The target is the large ribosomal subunit protein uL29m from rosids, and the sequence shown may be one domain of it.

Target: MISISYEKNMLMTQRQMLNAQNLRFPNPERLPKVRKSMCRIKHVLTERAIEEPDSRRSAEMKRMINAL

The binder is a minibinder of 87 residues.

Starting design: MISKQWLRNFIREIRKLKRKNPEFRRILRRIEIVTKMALFLIEIEEELEREGGRPSEEERRLIRETLQELLDLIEHGHRIVMAIKNQ

In silico complex, binder last:
Amino acid sequence: MISISYEKNMLMTQRQMLNAQNLRFPNPERLPKVRKSMCRIKHVLTERAIEEPDSRRSAEMKRMINAL
Amino acid sequence: MISKQWLRNFIREIRKLKRKNPEFRRILRRIEIVTKMALFLIEIEEELEREGGRPSEEERRLIRETLQELLDLIEHGHRIVMAIKNQ
């Protein structure tokens, strides 16, 4: 009977659509751009930690930065 | 609309889906990373504001713009996660 073949073809079509969607996060350029921005933020926070006069606070800020 | 708790719950869901769906592990890992970055920035923003105005205007703009980009990527990732869950 054709119904078993239809269900198999339907499941493979759904998989193919998901794979096409999942092969491409919505614009491959956006993720590297965001990572670059995260690095800039990390650098800014590191400079603040170095300039912090309270050594306990400076160490805490460095721990937050390293949690990235 | 999107809270820290929502982001933590979303990370938990992504990890569960990675275990159940190894064929989607790569895209699910990317969505997880983006979600963790957003959670980190929200926590950083809260800490900087608790300190009483210590980020410069440029620093605030950088954090805010980066977070907006991350949240937009998370919105896309959420649609992918729901498609995987509902297959």

Every structure and every outcome described here is computed, not measured, and any of them may be mistaken.

The first variant makes one change to the starting design, E47F, and is predicted to be beneficial. Position 47 lies on the binder's helix 2. In the starting model, E47 forms a salt bridge with the target's R57 and touches M64. F47 gives up the salt bridge but lies against R57, E60, M61 and M64, while the binder's R50 gains a salt bridge with the target's E60. A likely reason is that the large aromatic ring covers more of this partly greasy patch than the acid did. E47F is carried forward as the running best.

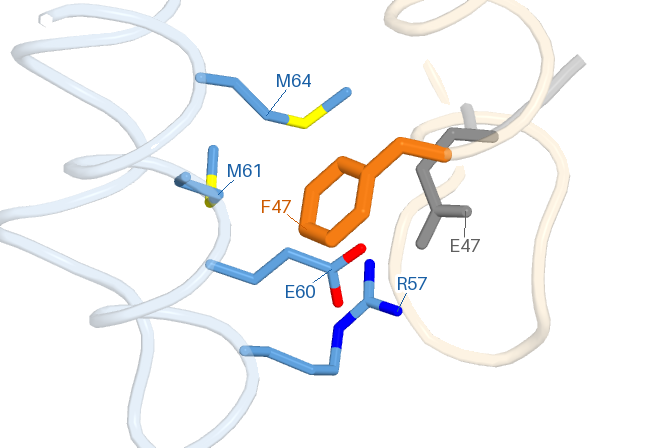
Close-up of E47F, with the old side chain gray, the new one orange, and the target's R57, E60, M61 and M64 blue. In every panel, a dashed line is a polar contact in that particular model; a bond that most other predictions lack is treated as absent in the text.

F24Y, made on the running best, is predicted to be neutral. Residue 24 sits in the loop before helix 2, where F24 has no lasting contact with the target in the current model. Y24 only grazes the target's R15. Elsewhere, the binder's E51 picks up a salt bridge with the target's R57, while L48 loses its contact with L45. The flat result fits a position that has little to do with the target in either form. The running best stays as it was.

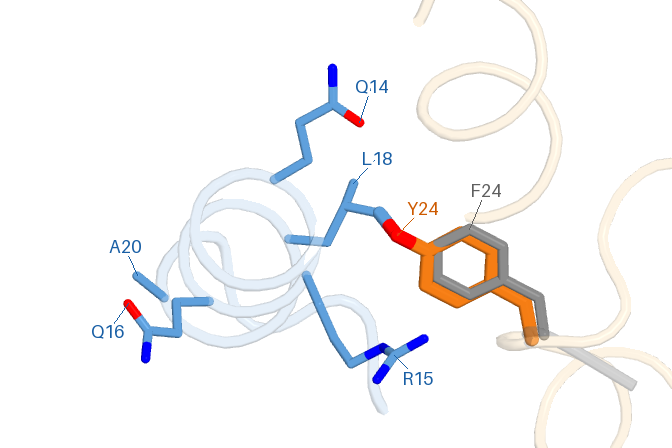
Close-up of F24Y, with the target's R15 and L18 among the residues drawn.

The next variant combines I31L, L62A and Q87A, and comes out behind in the prediction. I31, on helix 2, touches the target's F25, and L31 does the same. On helix 3, L62 lies against R40 and I41, whereas A62 has only a slight contact with I41. At the chain's end, Q87 has no steady partner, and A87 rests on R15. F47 also loses its contact with R57. The smaller side chain at 62 may contribute by leaving less contact, but three changes came together and none can be blamed alone. The running best is kept.

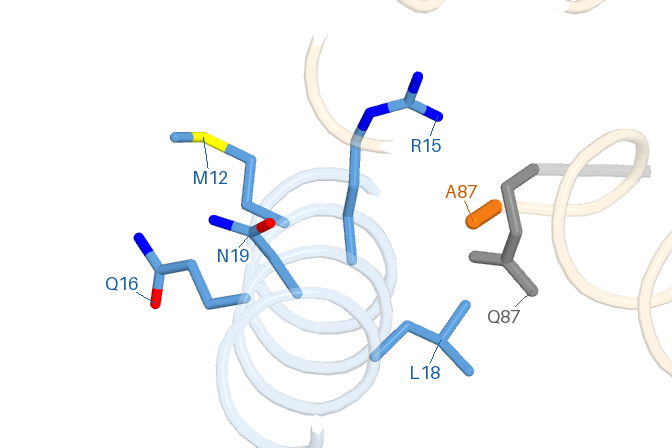
Close-up of Q87A, with the target's R15, Q16 and L18 among the residues drawn.

M37N, R60I and A83T are then made together on the running best, and the predicted effect is positive. On helix 2, M37 touches the target's R35 and M38; N37 keeps only M38. R60, on helix 3, faces no target residue, and neither does I60. Farther along helix 3, A83 has a faint contact with L23 that becomes a fuller one with T83. The binder's F40 also reaches I65, and its E51 forms a salt bridge with the target's R57, though the backbone hydrogen bond from R54 to R48 is lost. The slightly larger side chain at 83 may help, but the gain belongs to the set. All three changes are carried forward.

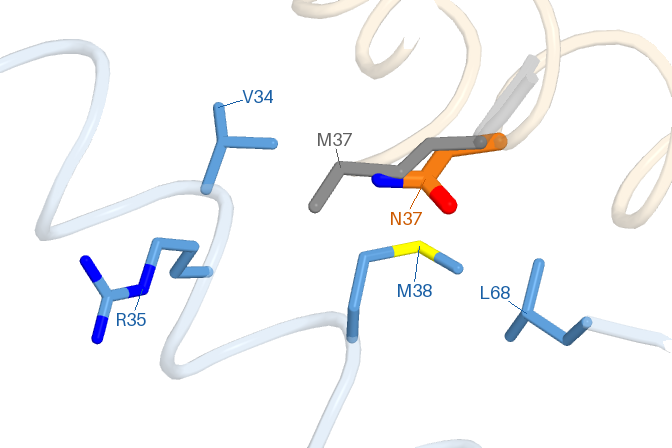
Close-up of M37N, with the target's V34, R35, M38 and L68 drawn.

L41K, E69I and L73M, introduced together, are predicted to be strongly deleterious. In the running best, L41 on helix 2 lies against the target's M38 and I41. On helix 3, E69 forms a salt bridge with R30 and touches V34, and L73 meets F25 and R30. The model of the variant is too uncertain for its new contacts to be read. One plausible cause is the charge that K41 brings to a nonpolar spot, but the three changes cannot be separated. The running best is unchanged.

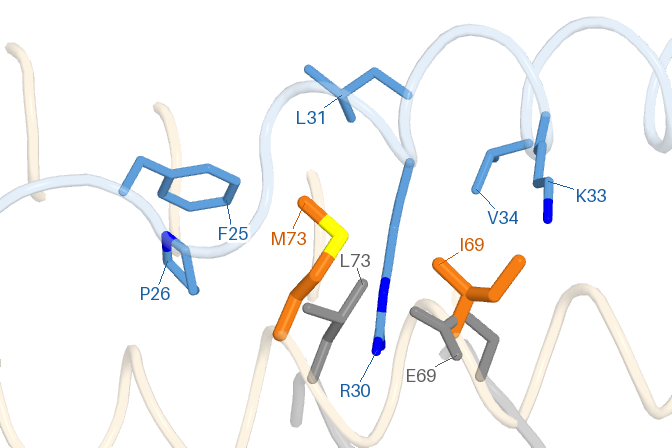
Close-up of L73M and E69I, with the target's F25, R30 and V34 among the residues drawn.

N37A is tested alone and is computed to be unfavorable. This is the helix 2 position that recently changed from methionine to asparagine. Both N37 and A37 touch the target's M38, and the variant even regains the hydrogen bond from the backbone of the binder's R54 to R48. The listed contacts therefore do not explain the loss. What can be said is that, in this setting, asparagine is predicted to serve better than alanine. N37 stays in the running best.

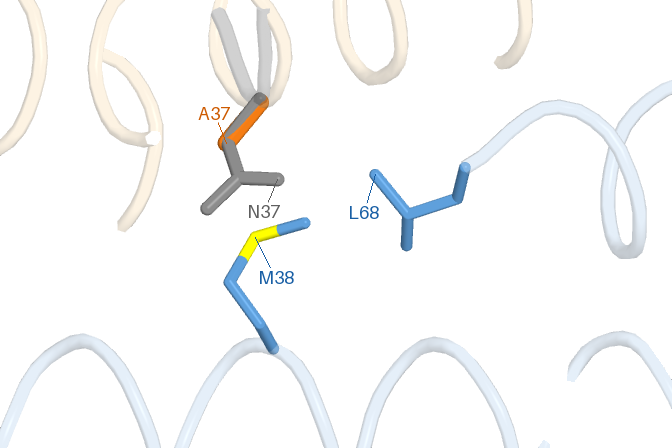
Close-up of N37A, with the target's M38 and L68 drawn.

A variant with F40M, L48V, L70F and T83M is predicted to destabilize the complex. On helix 2, F40 touches five target residues, M38, L45, M64, I65 and L68, but M40 keeps only L68. V48 merely brushes L45 and R48, which L48 held more fully. On helix 3, F70 adds M38 to the existing contact with V34, and M83 exchanges L23 for N22. The loss of the aromatic ring at 40 is a reasonable suspect, since so much contact goes with it, but the four changes are not separated. The running best remains in place.

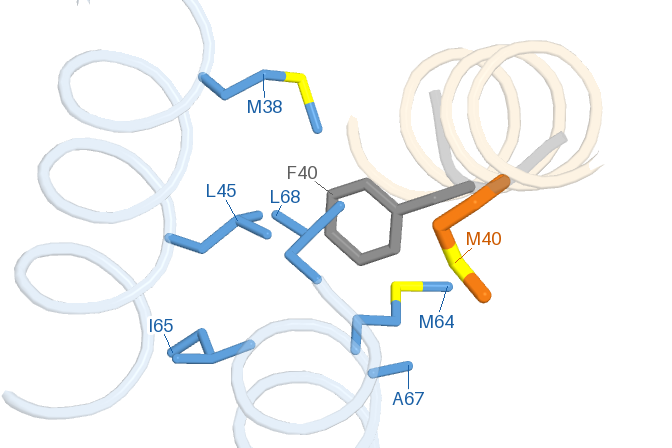
Close-up of F40M, with the target's M38, L45, M64, I65 and L68 among the residues drawn.

L41E, I44Q and F47H, all on helix 2, are tried together, and the predicted effect is strongly negative. In the running best, L41 lies against the target's M38 and I41, I44 against L45 and M64, and F47 against E60, M61 and M64. The new arrangement is not modelled with enough confidence to describe. All three replacements are more polar than the residues they displace, which probably suits these largely nonpolar neighbors poorly. How much each contributes is unknown, and nothing is carried forward.

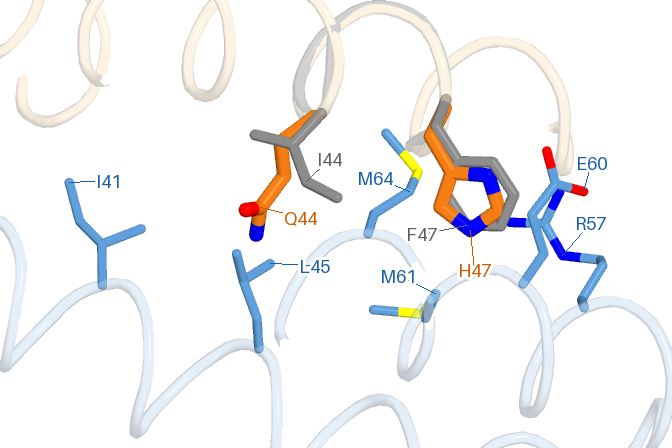
Close-up of F47H and I44Q, with the variant laid onto the earlier design's pose and the target's L45, M61 and M64 among the residues drawn.

Q87L, a single change at the end of the binder chain, is predicted to be neutral. Q87 has no steady contact with the target, and L87 does little more than brush L18. A leucine here gains almost no surface to cover, which is probably why the prediction hardly moves. The running best keeps Q87.

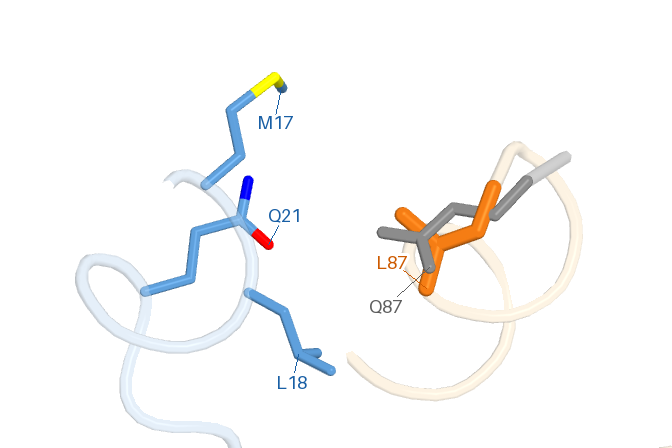
Close-up of Q87L, with the target's M17, L18 and Q21 drawn.

Next come F24H, I44V, G52P and G53T in one variant, for which no clear predicted effect appears. In the loop before helix 2, H24 touches the target's L23, where F24 had no steady partner. On helix 2, V44 keeps the contacts of I44 with L45 and M64. In the loop after that helix, P52 rests on R57, and the backbone of T53 forms a hydrogen bond to R48, while L48 loses its contact with R48. The conserved nonpolar character at 44 may explain why that change is tolerated. The new contacts bring no predicted gain overall, and the running best stands.

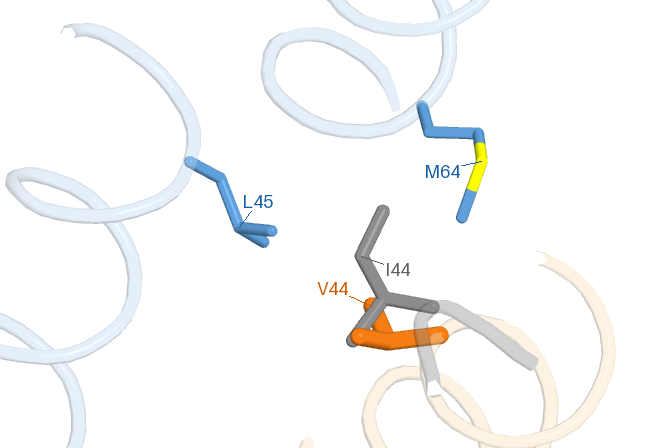
Close-up of I44V, with the target's L45 and M64 drawn.

K36R, N37I, F47M and L48F, all on helix 2, are combined next and are predicted to be strongly deleterious. Neither K36 nor R36 has more than a marginal role at the target. I37 still touches M38, and F48 still meets L45 and R48. M47 keeps M61 and M64 but loses E60. Away from these positions, the binder's I27 loses F25 and I80 loses R24. These modest shifts do not account for so large a predicted drop, and the changes cannot be ranked against one another. The running best is retained.

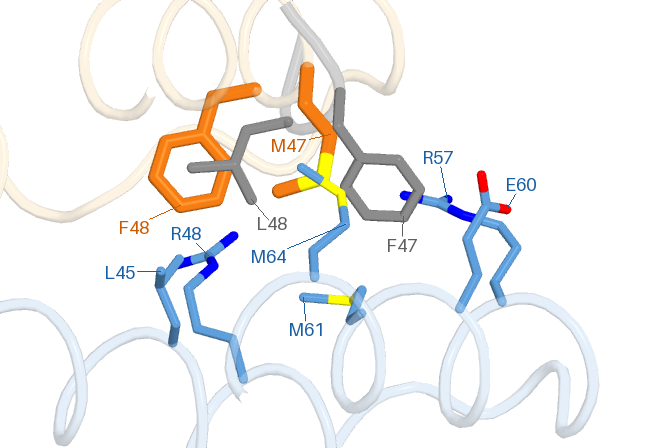
Close-up of F47M and L48F, with the target's L45, R48, E60, M61 and M64 among the residues drawn.

F24H, R30T, I44V and H76D are made together on the running best, and the variant comes out ahead in the prediction. H24 again touches the target's L23, and V44 again keeps L45 and M64. On helix 2, the binder's R30 only skims F25 and L31, while T30 rests on both. On helix 3, the side chain of H76 hydrogen-bonds to the backbone of R24; D76 loses that bond but forms a salt bridge with the target's R30, and both residues touch F25 and P26. The binder's E51 and E69 lose their salt bridges. The acid at 76, set against a basic arginine, offers a plausible reason, though the credit is shared. All four changes join the running best.

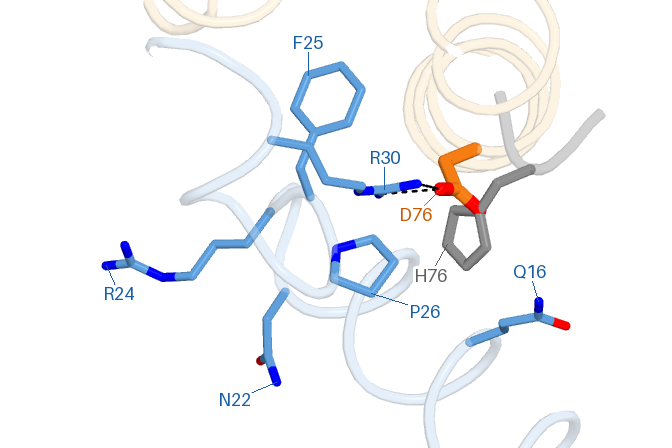
Close-up of H76D, with the target's R24, F25, P26 and R30 among the residues drawn.

E59W, I63W, T66Y and D76M, all on helix 3, form the next variant, which is predicted to be strongly deleterious. E59 touches the target's V44 and forms a salt bridge with R48; W59 lies against I41 and L45 instead. I63 touches I41, but W63 has no steady target contact. Y66 keeps S37 and I41 while losing M38. M76 still meets F25 and P26 without the salt bridge to R30, although the binder's E69 and D72 now pair with that arginine. Removing the acid at 59 may hurt because R48 loses its charged partner, but the changes are not isolated. The running best is unaltered.

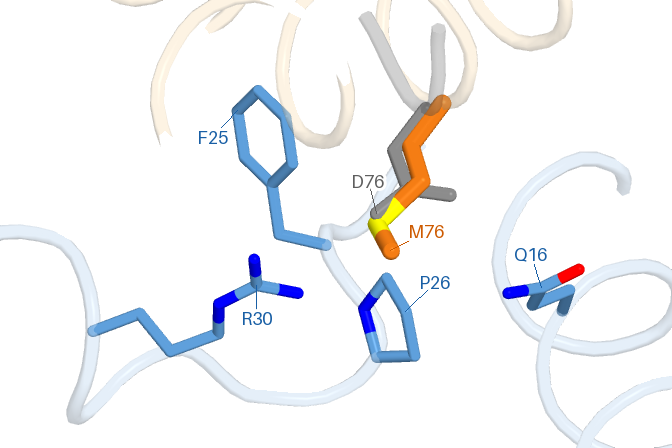
Close-up of D76M, with the target's F25, P26 and R30 among the residues drawn.

K36D, S56R and E69D together are predicted to be neutral. On helix 2, neither K36 nor D36 has a steady target contact. In the loop before helix 3, S56 just meets the target's R48, whereas R56 forms a salt bridge with the target's E51. On helix 3, E69 touches V34, and the shorter D69 scarcely does. A new charge pair and a weakened contact may roughly cancel, though the model cannot confirm it. None of the three is carried forward.

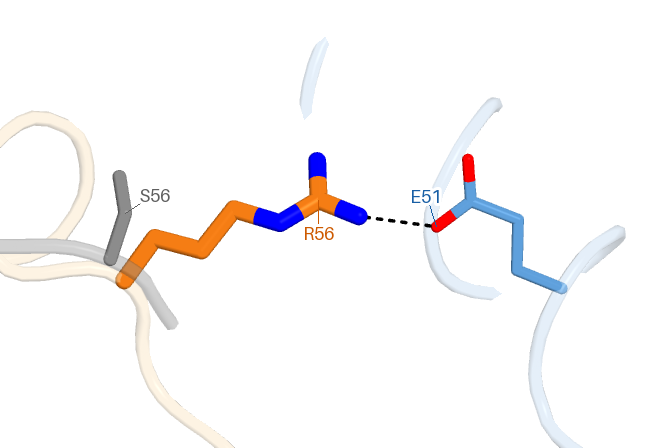
Close-up of S56R, with the target's E51 drawn.

L62E, I63Y and T66Y, again on helix 3, are predicted as a set to be strongly deleterious. L62 lies against the target's R40 and I41, but E62 has no steady contact. Y63 still touches I41. Y66 keeps S37, M38 and I41, adds V34, and its side chain hydrogen-bonds to the backbone of V34. E59 and E69 meanwhile lose their contacts with V44 and V34. More contact at 66 evidently does not rescue the prediction; the acid at 62, beside nonpolar I41, may be part of the problem. The running best does not change.

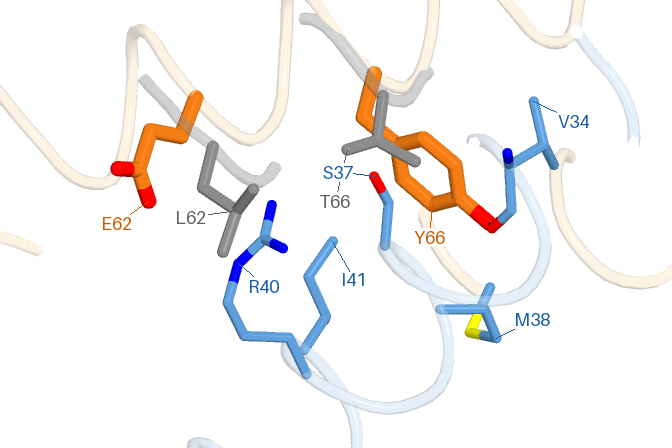
Close-up of T66Y and L62E, with the target's V34, M38, R40 and I41 among the residues drawn.

L62A is now made alone and is predicted to be neutral. A62 loses L62's contact with the target's R40 and only lightly meets I41. Elsewhere, the binder's E51 gains a salt bridge with the target's R57, though it also comes near the like-charged E60. That new pairing may offset the lost contact. The earlier set containing L62A had a negative predicted effect, so this result makes its other changes, or their combination, the likelier cause, allowing for the different background. L62 remains in the running best.

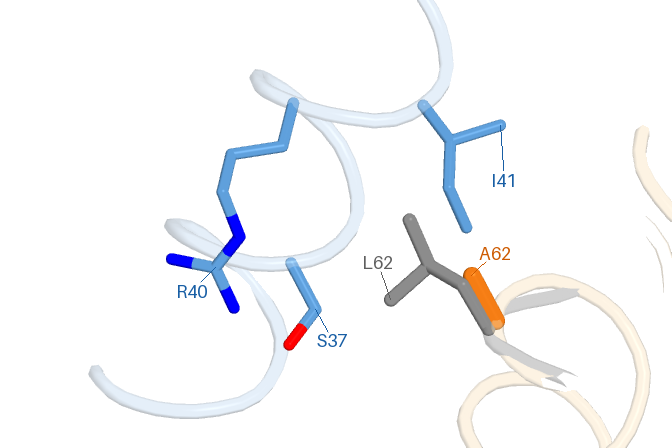
Close-up of L62A, with the target's S37, R40 and I41 drawn.

L41E, R54D, L62D and I84V are combined in another variant, and the predicted effect is strongly negative. In the running best, L41 touches the target's M38 and I41, the backbone of R54 hydrogen-bonds to R48, L62 meets R40 and I41, and I84 meets L23. The variant's own contacts are too uncertain to interpret. Acids at 41 and 62 would place charge beside nonpolar I41, a plausible cause, but the four changes remain entangled. The running best is left as it was.

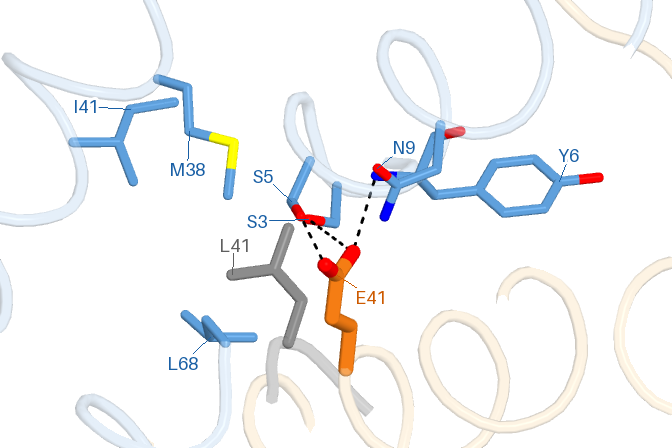
Close-up of L41E, with the target's M38, I41 and L68 among the residues drawn.

The overall best is therefore the variant that brought in F24H, R30T, I44V and H76D on top of E47F, M37N, R60I and A83T. Its predicted improvement over the starting design is large.

Final design: MISKQWLRNFIREIRKLKRKNPEHRRILRTIEIVTKNALFLIEVEEFLEREGGRPSEEEIRLIRETLQELLDLIEDGHRIVMTIKNQ

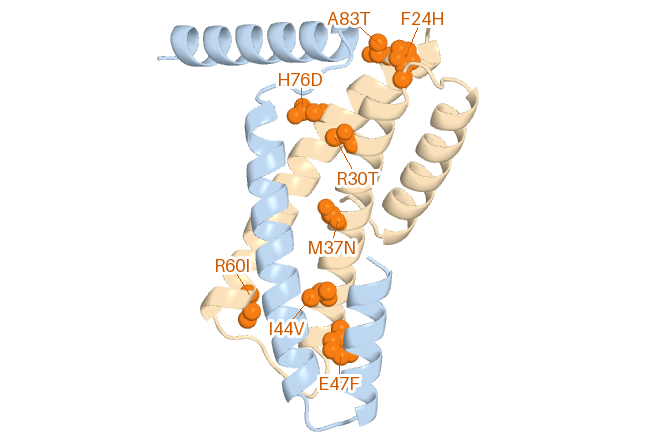
The whole final complex, with the target pale blue, the binder pale orange, and the side chains that differ from the starting design shown as orange spheres.

What the predictions favor for this target is a nonpolar core with charge placed around it. On helix 2, F40, L41, V44 and F47 cover a surface that includes M38, I41, L45, M61 and M64. Phenylalanine at 47 is the best supported choice, since it was predicted to improve on glutamate by itself; histidine and methionine there appeared only in sets with strongly negative predictions. Position 44 accepts isoleucine or valine, while glutamine came in a failing set. Position 41 is best kept as leucine: every set that put a charge there was predicted to be much worse, though never with that change alone. Asparagine at 37 is favored over alanine, for reasons the contacts do not show.

On helix 3, L62, I63 and T66 meet the target around I41. Alanine is tolerated at 62, but acids there came in sets that fared badly, as did tyrosine at 66 and the larger aromatics at 63. Acids are useful where they face the target's arginines: E59 near R48, and D76 near R30. Their replacements were tested only in company, so that advice is provisional. At 69, the shorter aspartate was tolerated within a neutral set. Positions 24 and 87 appear forgiving and offer little predicted gain by themselves. The main things to avoid are charges in the nonpolar core and bulky replacements on helix 3 chosen merely because they add contacts.